Editing a nanobody against a flavin reductase

The starting design is a 115-residue nanobody that sits against strands and neighbouring loops of NAD(P)H-flavin reductase from Psychromonas. All structures here are computed, and every verdict on binding is a prediction rather than a measurement.

Target: MPQVTCNVASIEKLNAFLYRIFLAPTKAVSFKAGQYVSVIMGEGDKRHFSIANTPSSELVELHIGATPDNKYAMQVVEKMQSGEPVEVEIANGAAYLREESTRPIILMAGGTGFSYVKSILEQIVEANLENPVYLYWGVKEYSHFYFEDQAKSWSEEHNNIHFHPVVELPEEDWLGKHGYVHQAVLDEFEDLSEFDIYIVGRFEMAKVAREDFIKRGAVIDNIYGDAFAFI

Starting binder: QVQLQESGGGLVQAGGSLRLSCAASGSNFSIAMRTWYRQAPGKQREWVATMLKSGRTLYASSVEGRFTLSRDNAKNTVYLQMNSLKPEDTAVYYCNLIDGDDNYWGQGTQVTVSS

This is the structural model for those sequences.
Amino acid sequence: MPQVTCNVASIEKLNAFLYRIFLAPTKAVSFKAGQYVSVIMGEGDKRHFSIANTPSSELVELHIGATPDNKYAMQVVEKMQSGEPVEVEIANGAAYLREESTRPIILMAGGTGFSYVKSILEQIVEANLENPVYLYWGVKEYSHFYFEDQAKSWSEEHNNIHFHPVVELPEEDWLGKHGYVHQAVLDEFEDLSEFDIYIVGRFEMAKVAREDFIKRGAVIDNIYGDAFAFI
Amino acid sequence: QVQLQESGGGLVQAGGSLRLSCAASGSNFSIAMRTWYRQAPGKQREWVATMLKSGRTLYASSVEGRFTLSRDNAKNTVYLQMNSLKPEDTAVYYCNLIDGDDNYWGQGTQVTVSS
Repeated sequence: MPQVTCNVASIEKLNAFLYRIFLAPTKAVSFKAGQYVSVIMGEGDKRHFSIANTPSSELVELHIGATPDNKYAMQVVEKMQSGEPVEVEIANGAAYLREESTRPIILMAGGTGFSYVKSILEQIVEANLENPVYLYWGVKEYSHFYFEDQAKSWSEEHNNIHFHPVVELPEEDWLGKHGYVHQAVLDEFEDLSEFDIYIVGRFEMAKVAREDFIKRGAVIDNIYGDAFAFI
Repeated sequence: QVQLQESGGGLVQAGGSLRLSCAASGSNFSIAMRTWYRQAPGKQREWVATMLKSGRTLYASSVEGRFTLSRDNAKNTVYLQMNSLKPEDTAVYYCNLIDGDDNYWGQGTQVTVSS
């Protein structure tokens, strides 16, 4: 896997827990929508982050959820805030968009895993793919949504894209779906056998989701998620 | 040896304007990326604006619409036009130039915006 030096073109805190970072690679790179970079922090120390934009972009976009108590992510943010170049491997992951498939698509994301979904949705729009797309984005509480206006815009502007925000711990005034994001999928679909399913989020959620989706008829070869490679 | 020379800082009243310059000397950098950072006392250094090799510009949300980057490739100089300045813009502004593995910083120029 080749290492590429990347310059930090921008780094900005979007909210209390999220940084949006654009990297400028020093060499031409190629990746597929849904792949991730590995930021090299030292010998044997690689930190993985989904690419949040498309391969046609000049830059590589990352969303890094980082708080002071999360050393894994915070150390990467601190290194990038220094303005020094970073070494990355581009690109890793097998859970990329299958552009030749005409199957309907379920995209299921938890928390900051939305970056993965953003890459895939932008590519679907850019390539004019007509597959029905059902985006389920689950967060613990409403304030954790950070690009919900963009997700709503996609569904309003494209007849094939359907956005289903899910809040685990809703406030009383929340009128949308609540509970676990994978359960929201199961509540809507009795038979998952015709779907390509893309899953990103915490390992435990991804594992349970895949098991339950297979019970609902999903074909294991059509379920994609990088969490499954680390089992 | 590459050297970066920042200039154009100073004291200005709120609502005023300043133009910062970052001149590079000592090598051919006509396509190098240039970045402005700033650091106020007691705060972390923060990203302000970037001129990519392609000429595309990126701006922090706190300065977008008020700050404008431009460049003069013949002089190896990037300019930061700062309009509608606010007291919150008070900081030392640093120019950063990165070309591959080479990373160069200027010494910084003080911008002070009085109310």

Numbering is sequential along each chain, without an antibody scheme. The binder's framework Trp47 and CDR2 Thr50 hydrogen-bond to the backbone of target Ala9, while its Ser54 and Ser61 bond to target Glu58 and Glu12, respectively. Each variant edits the template, meaning the best binder so far.

1. Problem: Arg56 grazes target Glu58 and Leu59, Leu58 rests on target Ala9, and Gly100 skims target Asn7 and Thr26. Might the Arg56Pro, Leu58Phe and Gly100Leu variant bind more poorly? Solution: Yes, far poorer binding is expected. No reliable pose emerges. Proline may distort CDR2, or the larger side chains may crowd the interface.

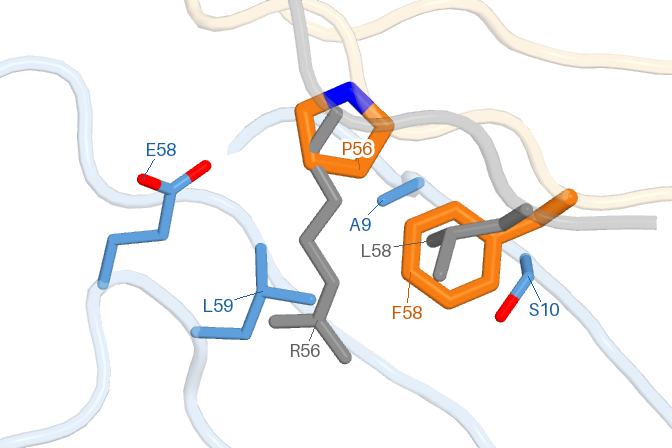
Leu58Phe and Arg56Pro with target Ala9, Glu58 and Leu59; old side chains are gray, new ones orange and target residues blue. Each close-up shows one of several predicted models, with close polar atoms joined by dashes; some don't hold up in repeat predictions, and the text doesn't count them.

2. Problem: In CDR2, Ser54 hydrogen-bonds to target Glu58, which Arg56 brushes. Do Ser54Gln and Arg56Lys hurt binding? Solution: Yes, predicted binding suffers badly. The binder's placement becomes uncertain, perhaps because glutamine is too long to reproduce serine's bond, though lysine could also contribute.

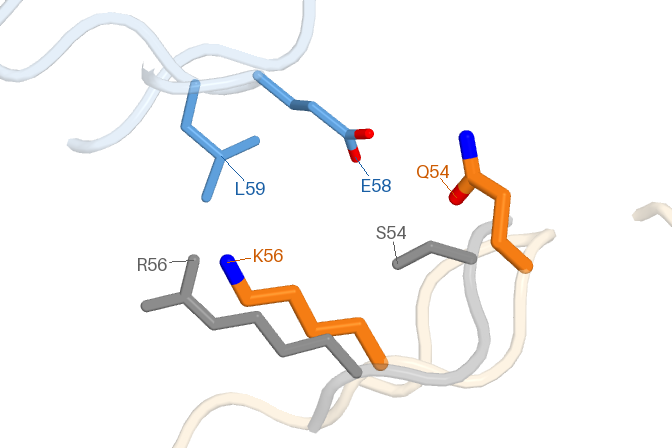
Ser54Gln and Arg56Lys with target Glu58 and Leu59.

3. Problem: Met33 lies against target Asn7 and Ala9, Leu58 against that alanine, and Ile98 against that asparagine. How does the Met33Thr, Leu58Phe and Ile98Tyr variant compare with the template? Solution: Its predicted affinity falls far short. It finds no convincing fit, possibly because the aromatic rings need more room than this surface offers.

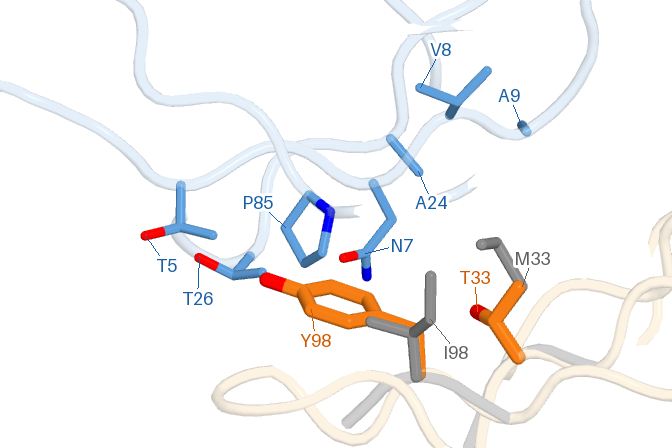
Ile98Tyr and Met33Thr overlaid on the template's pose, with target Asn7, Ala9 and Pro85.

4. Problem: Leu58 covers target Ala9, and CDR3's Asp101 just reaches target Thr5. Are Leu58Gly and Asp101Ser likely to reinforce the interaction? Solution: No, it is predicted to be severely undermined. There is no dependable pose to inspect, but glycine would remove leucine's nonpolar contact, a plausible cost.

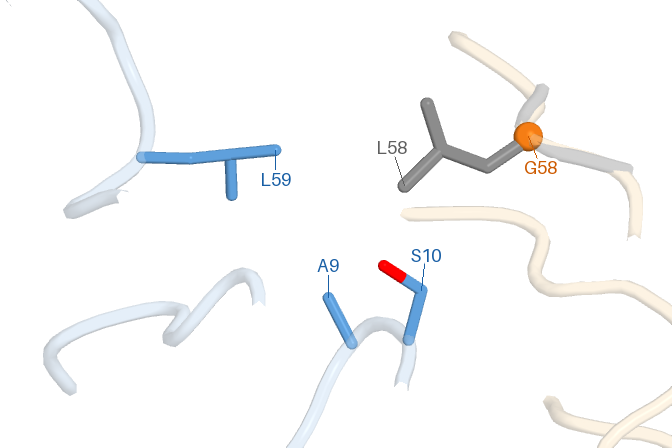
Leu58Gly overlaid on the template's pose, with target Ala9, Ser10 and Leu59.

5. Problem: CDR1's Met33 and CDR3's Ile98 both touch target Asn7, and the methionine also meets target Ala9. Might the Met33Gln and Ile98Leu variant bind more poorly? Solution: No, better binding is expected, and it becomes the template. Gln33 hydrogen-bonds to the backbone of target Val8, while Leu98 contacts target Asn7 and Pro85. The amide probably satisfies an exposed backbone group, and leucine's different branching may fit more snugly; either could explain the gain.

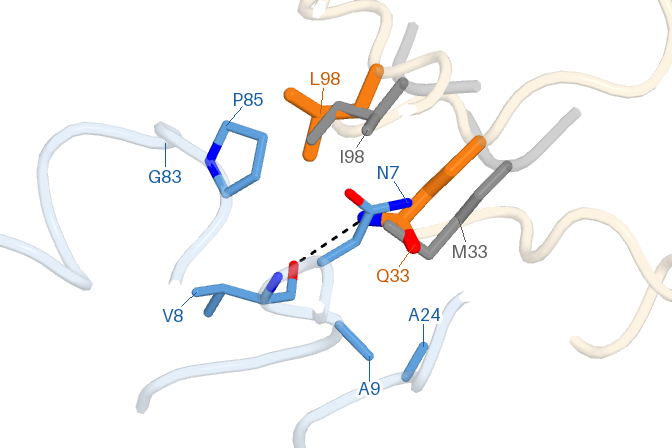
Met33Gln and Ile98Leu with target Asn7, Val8 and Pro85.

6. Problem: Gln33 bonds to target Val8, and Leu98 nestles against target Asn7 and Pro85. Do Gln33Met and Leu98Phe hurt binding? Solution: Yes, modelled binding drops sharply, with no settled pose. Methionine cannot replace the amide's bond, but the starting design docks with it, which casts suspicion on the bulky ring at binder position 98.

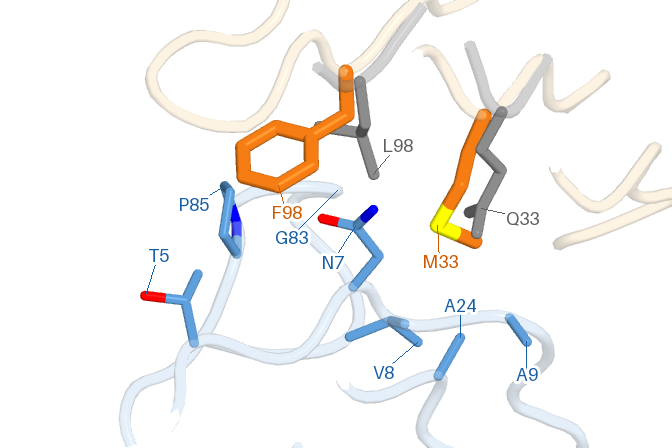
Gln33Met and Leu98Phe overlaid on the template's pose, with target Asn7, Val8 and Pro85.

7. Problem: Ile31 in CDR1 and Asp99 in CDR3 make no lasting target contact. How does the Ile31Asp and Asp99Arg variant compare in affinity? Solution: It is predicted to outperform the template, and both edits carry forward. Neither new residue engages the target consistently, so direct contacts do not explain the gain.

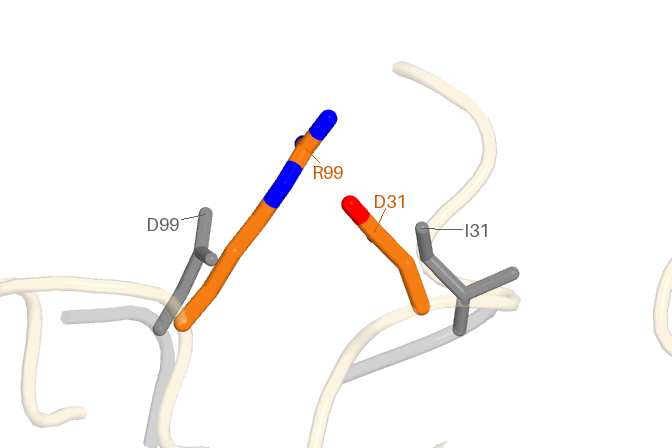
The binder edits Ile31Asp and Asp99Arg, with no target residue near enough to draw.

8. Problem: CDR2's Leu52 leans on target Leu59, and Gly100 grazes target Asn7. Are Leu52Phe and Gly100Ala likely to reinforce the interaction? Solution: No, a much weaker interaction is predicted. The complex is poorly defined. Phenylalanine may overfill the contact between the leucines, or CDR3 may need glycine's backbone freedom.

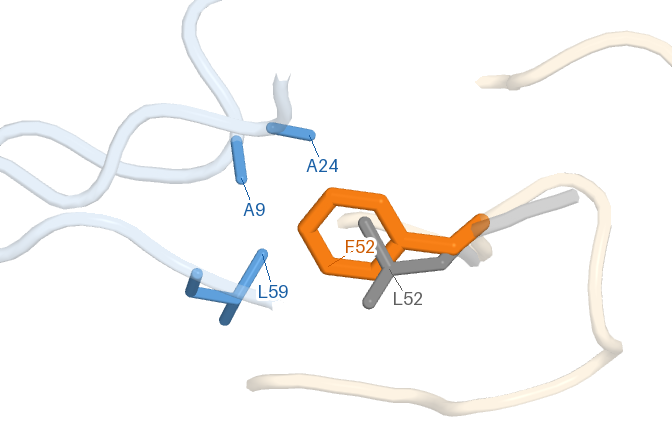
Leu52Phe overlaid on the template's pose, with target Ala9, Ala24 and Leu59.

9. Problem: CDR2's Lys53 brushes target Thr26, and CDR3's Asn103 hydrogen-bonds to target Glu84. Might the Lys53Leu and Asn103Ser variant bind more poorly? Solution: Yes, much poorer binding is expected. Ser103 keeps the bond and binder Asp101 gains one to target Thr5, but Leu53 has no stable contact and binder Ser61 loses a hydrogen bond to target Glu12. That loss may matter, as may removing a positive charge near an acidic surface.

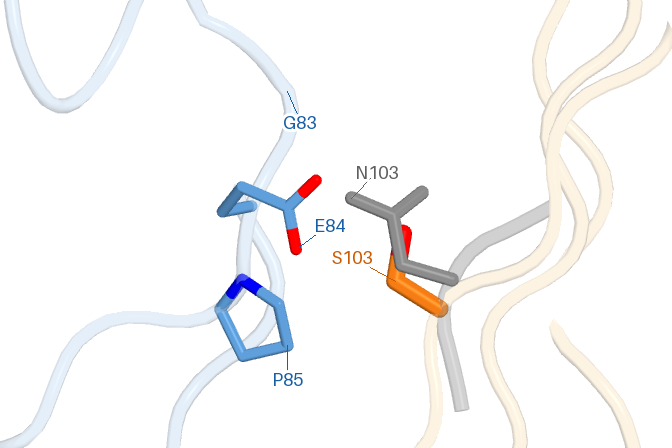
Asn103Ser with target Gly83, Glu84 and Pro85.

10. Problem: Gln33 bonds to target Val8, Arg56 now forms a salt bridge with target Glu58, and Asp101 skims target Thr5. Do Gln33Lys, Arg56Leu and Asp101Trp hurt binding? Solution: Yes, the predicted loss is large. No trustworthy arrangement appears. Leucine cannot form the salt bridge and lysine is a poor stand-in for an amide, so several losses may combine.

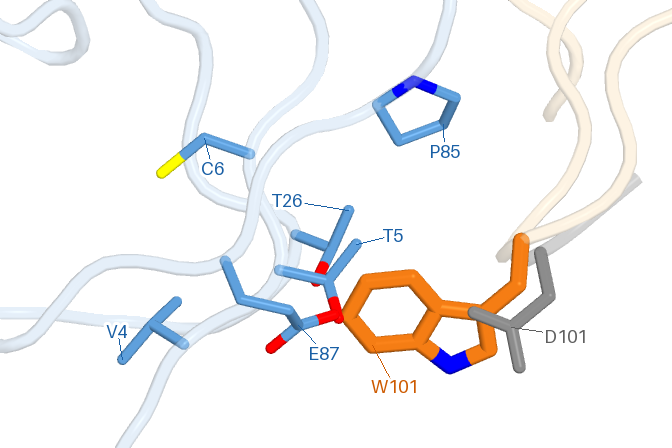
Asp101Trp overlaid on the template's pose, with target Thr5, Pro85 and Glu87.

11. Problem: Thr50 touches target Ala9 and bonds to its backbone, while Gly100 lightly meets target Asn7. How does the Thr50Val and Gly100Lys variant compare with the template? Solution: Its computed affinity falls far below, and its docking is uncertain. Valine resembles threonine in shape but lacks the hydroxyl, suggesting that the bond matters, although replacing glycine could also be responsible.

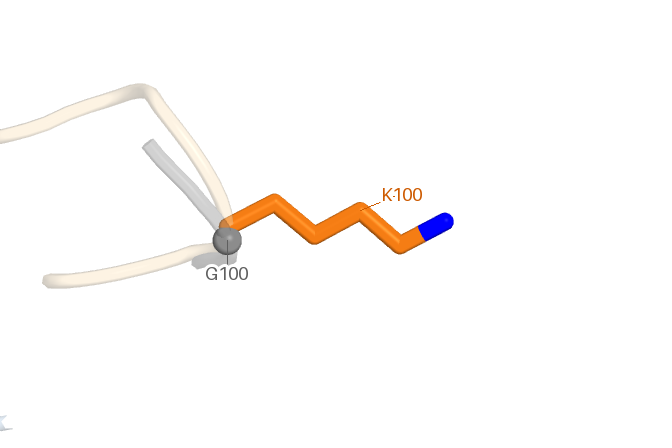
Gly100Lys overlaid on the template's pose, with no target residue near enough to draw.

12. Problem: Thr50 and Asn103 hydrogen-bond to target Ala9 and Glu84, respectively. Are Thr50Met and Asn103Tyr likely to reinforce the interaction? Solution: No, it is predicted to be greatly undermined. No clear binding mode remains. Both edits put bulk where small polar groups sit, probably disrupting short-range bonds.

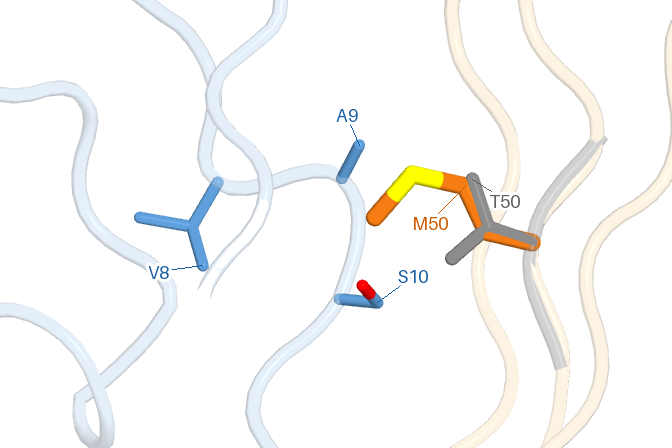
Thr50Met overlaid on the template's pose, with target Val8, Ala9 and Ser10.

13. Problem: Asp101 sits just within reach of target Thr5, and Asn103 bonds to target Glu84. Might the Asp101Trp and Asn103Leu variant bind more poorly? Solution: Yes, far weaker binding is expected. The binder cannot be placed reliably. Leucine's side chain offers glutamate no hydrogen bond, and tryptophan may be too large here.

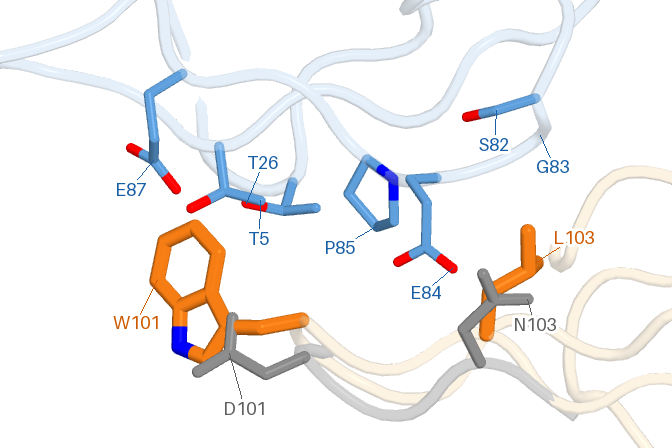
Asp101Trp and Asn103Leu overlaid on the template's pose, with target Thr5, Glu84 and Glu87.

14. Problem: CDR1's Asn28 and Ala32 lack persistent target contacts, while Asn103 bonds to target Glu84. Do Asn28Asp, Ala32Ser and Asn103Ser hurt binding? Solution: No, they help predicted binding and are kept. Ser103 preserves the bond, binder Asp101 gains one to target Thr5, and the CDR1 pair still makes no steady contact. Variant 9 shows the same CDR3 bonds with the opposite outcome, so the accompanying edits probably matter.

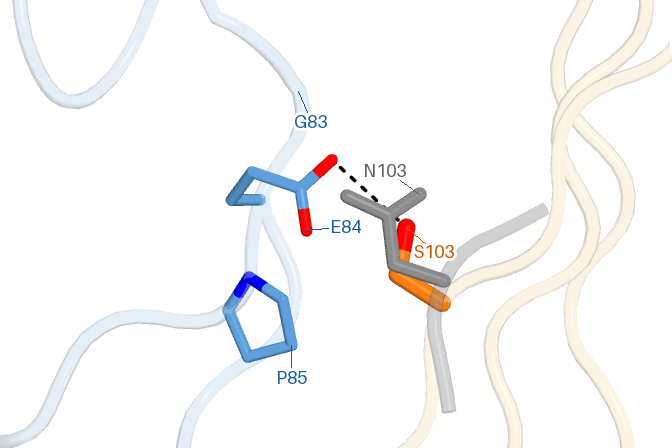
Asn103Ser beside target Gly83, Glu84 and Pro85.

Variant 14 is the best overall, with a confidently modelled interface and far better predicted binding than the start. It carries Asn28Asp, Ile31Asp, Ala32Ser, Met33Gln, Ile98Leu, Asp99Arg and Asn103Ser.

Final binder: QVQLQESGGGLVQAGGSLRLSCAASGSDFSDSQRTWYRQAPGKQREWVATMLKSGRTLYASSVEGRFTLSRDNAKNTVYLQMNSLKPEDTAVYYCNLLRGDDSYWGQGTQVTVSS

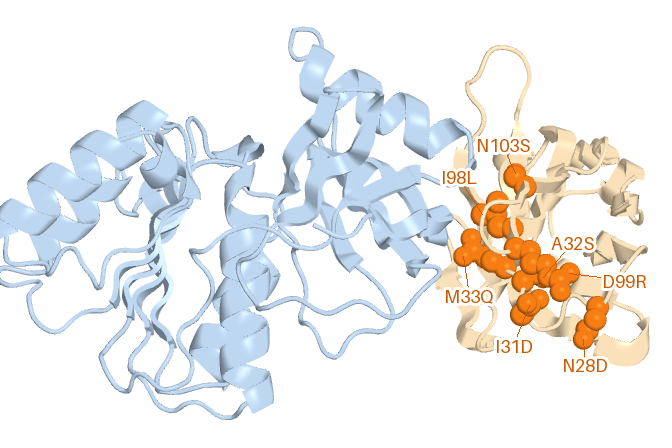
The final complex, with the target pale blue, the binder pale orange and side chains that differ from the start as orange spheres.

The predictions favor a binder that hydrogen-bonds to the target's strand backbone at Val8 and Ala9, using its own Gln33, Trp47 and Thr50. Medium-sized aliphatic side chains suit the surrounding surface: Leu52 on target Leu59, Leu58 on target Ala9, and Leu98 on target Asn7 and Pro85. The binder's framework aromatics Tyr37 and Trp105 cover target Gly83. Acidic target residues take polar or positive partners, with binder Ser61 at Glu12, binder Ser54 and Arg56 at Glu58, and binder Ser103 and Trp105 at Glu84.

The predictions disfavor variants with new aromatics at binder positions 52, 58, 98, 101 or 103, and those that give up Thr50, Arg56 or Gly100. Because every variant combines edits, these single-position preferences remain inferences.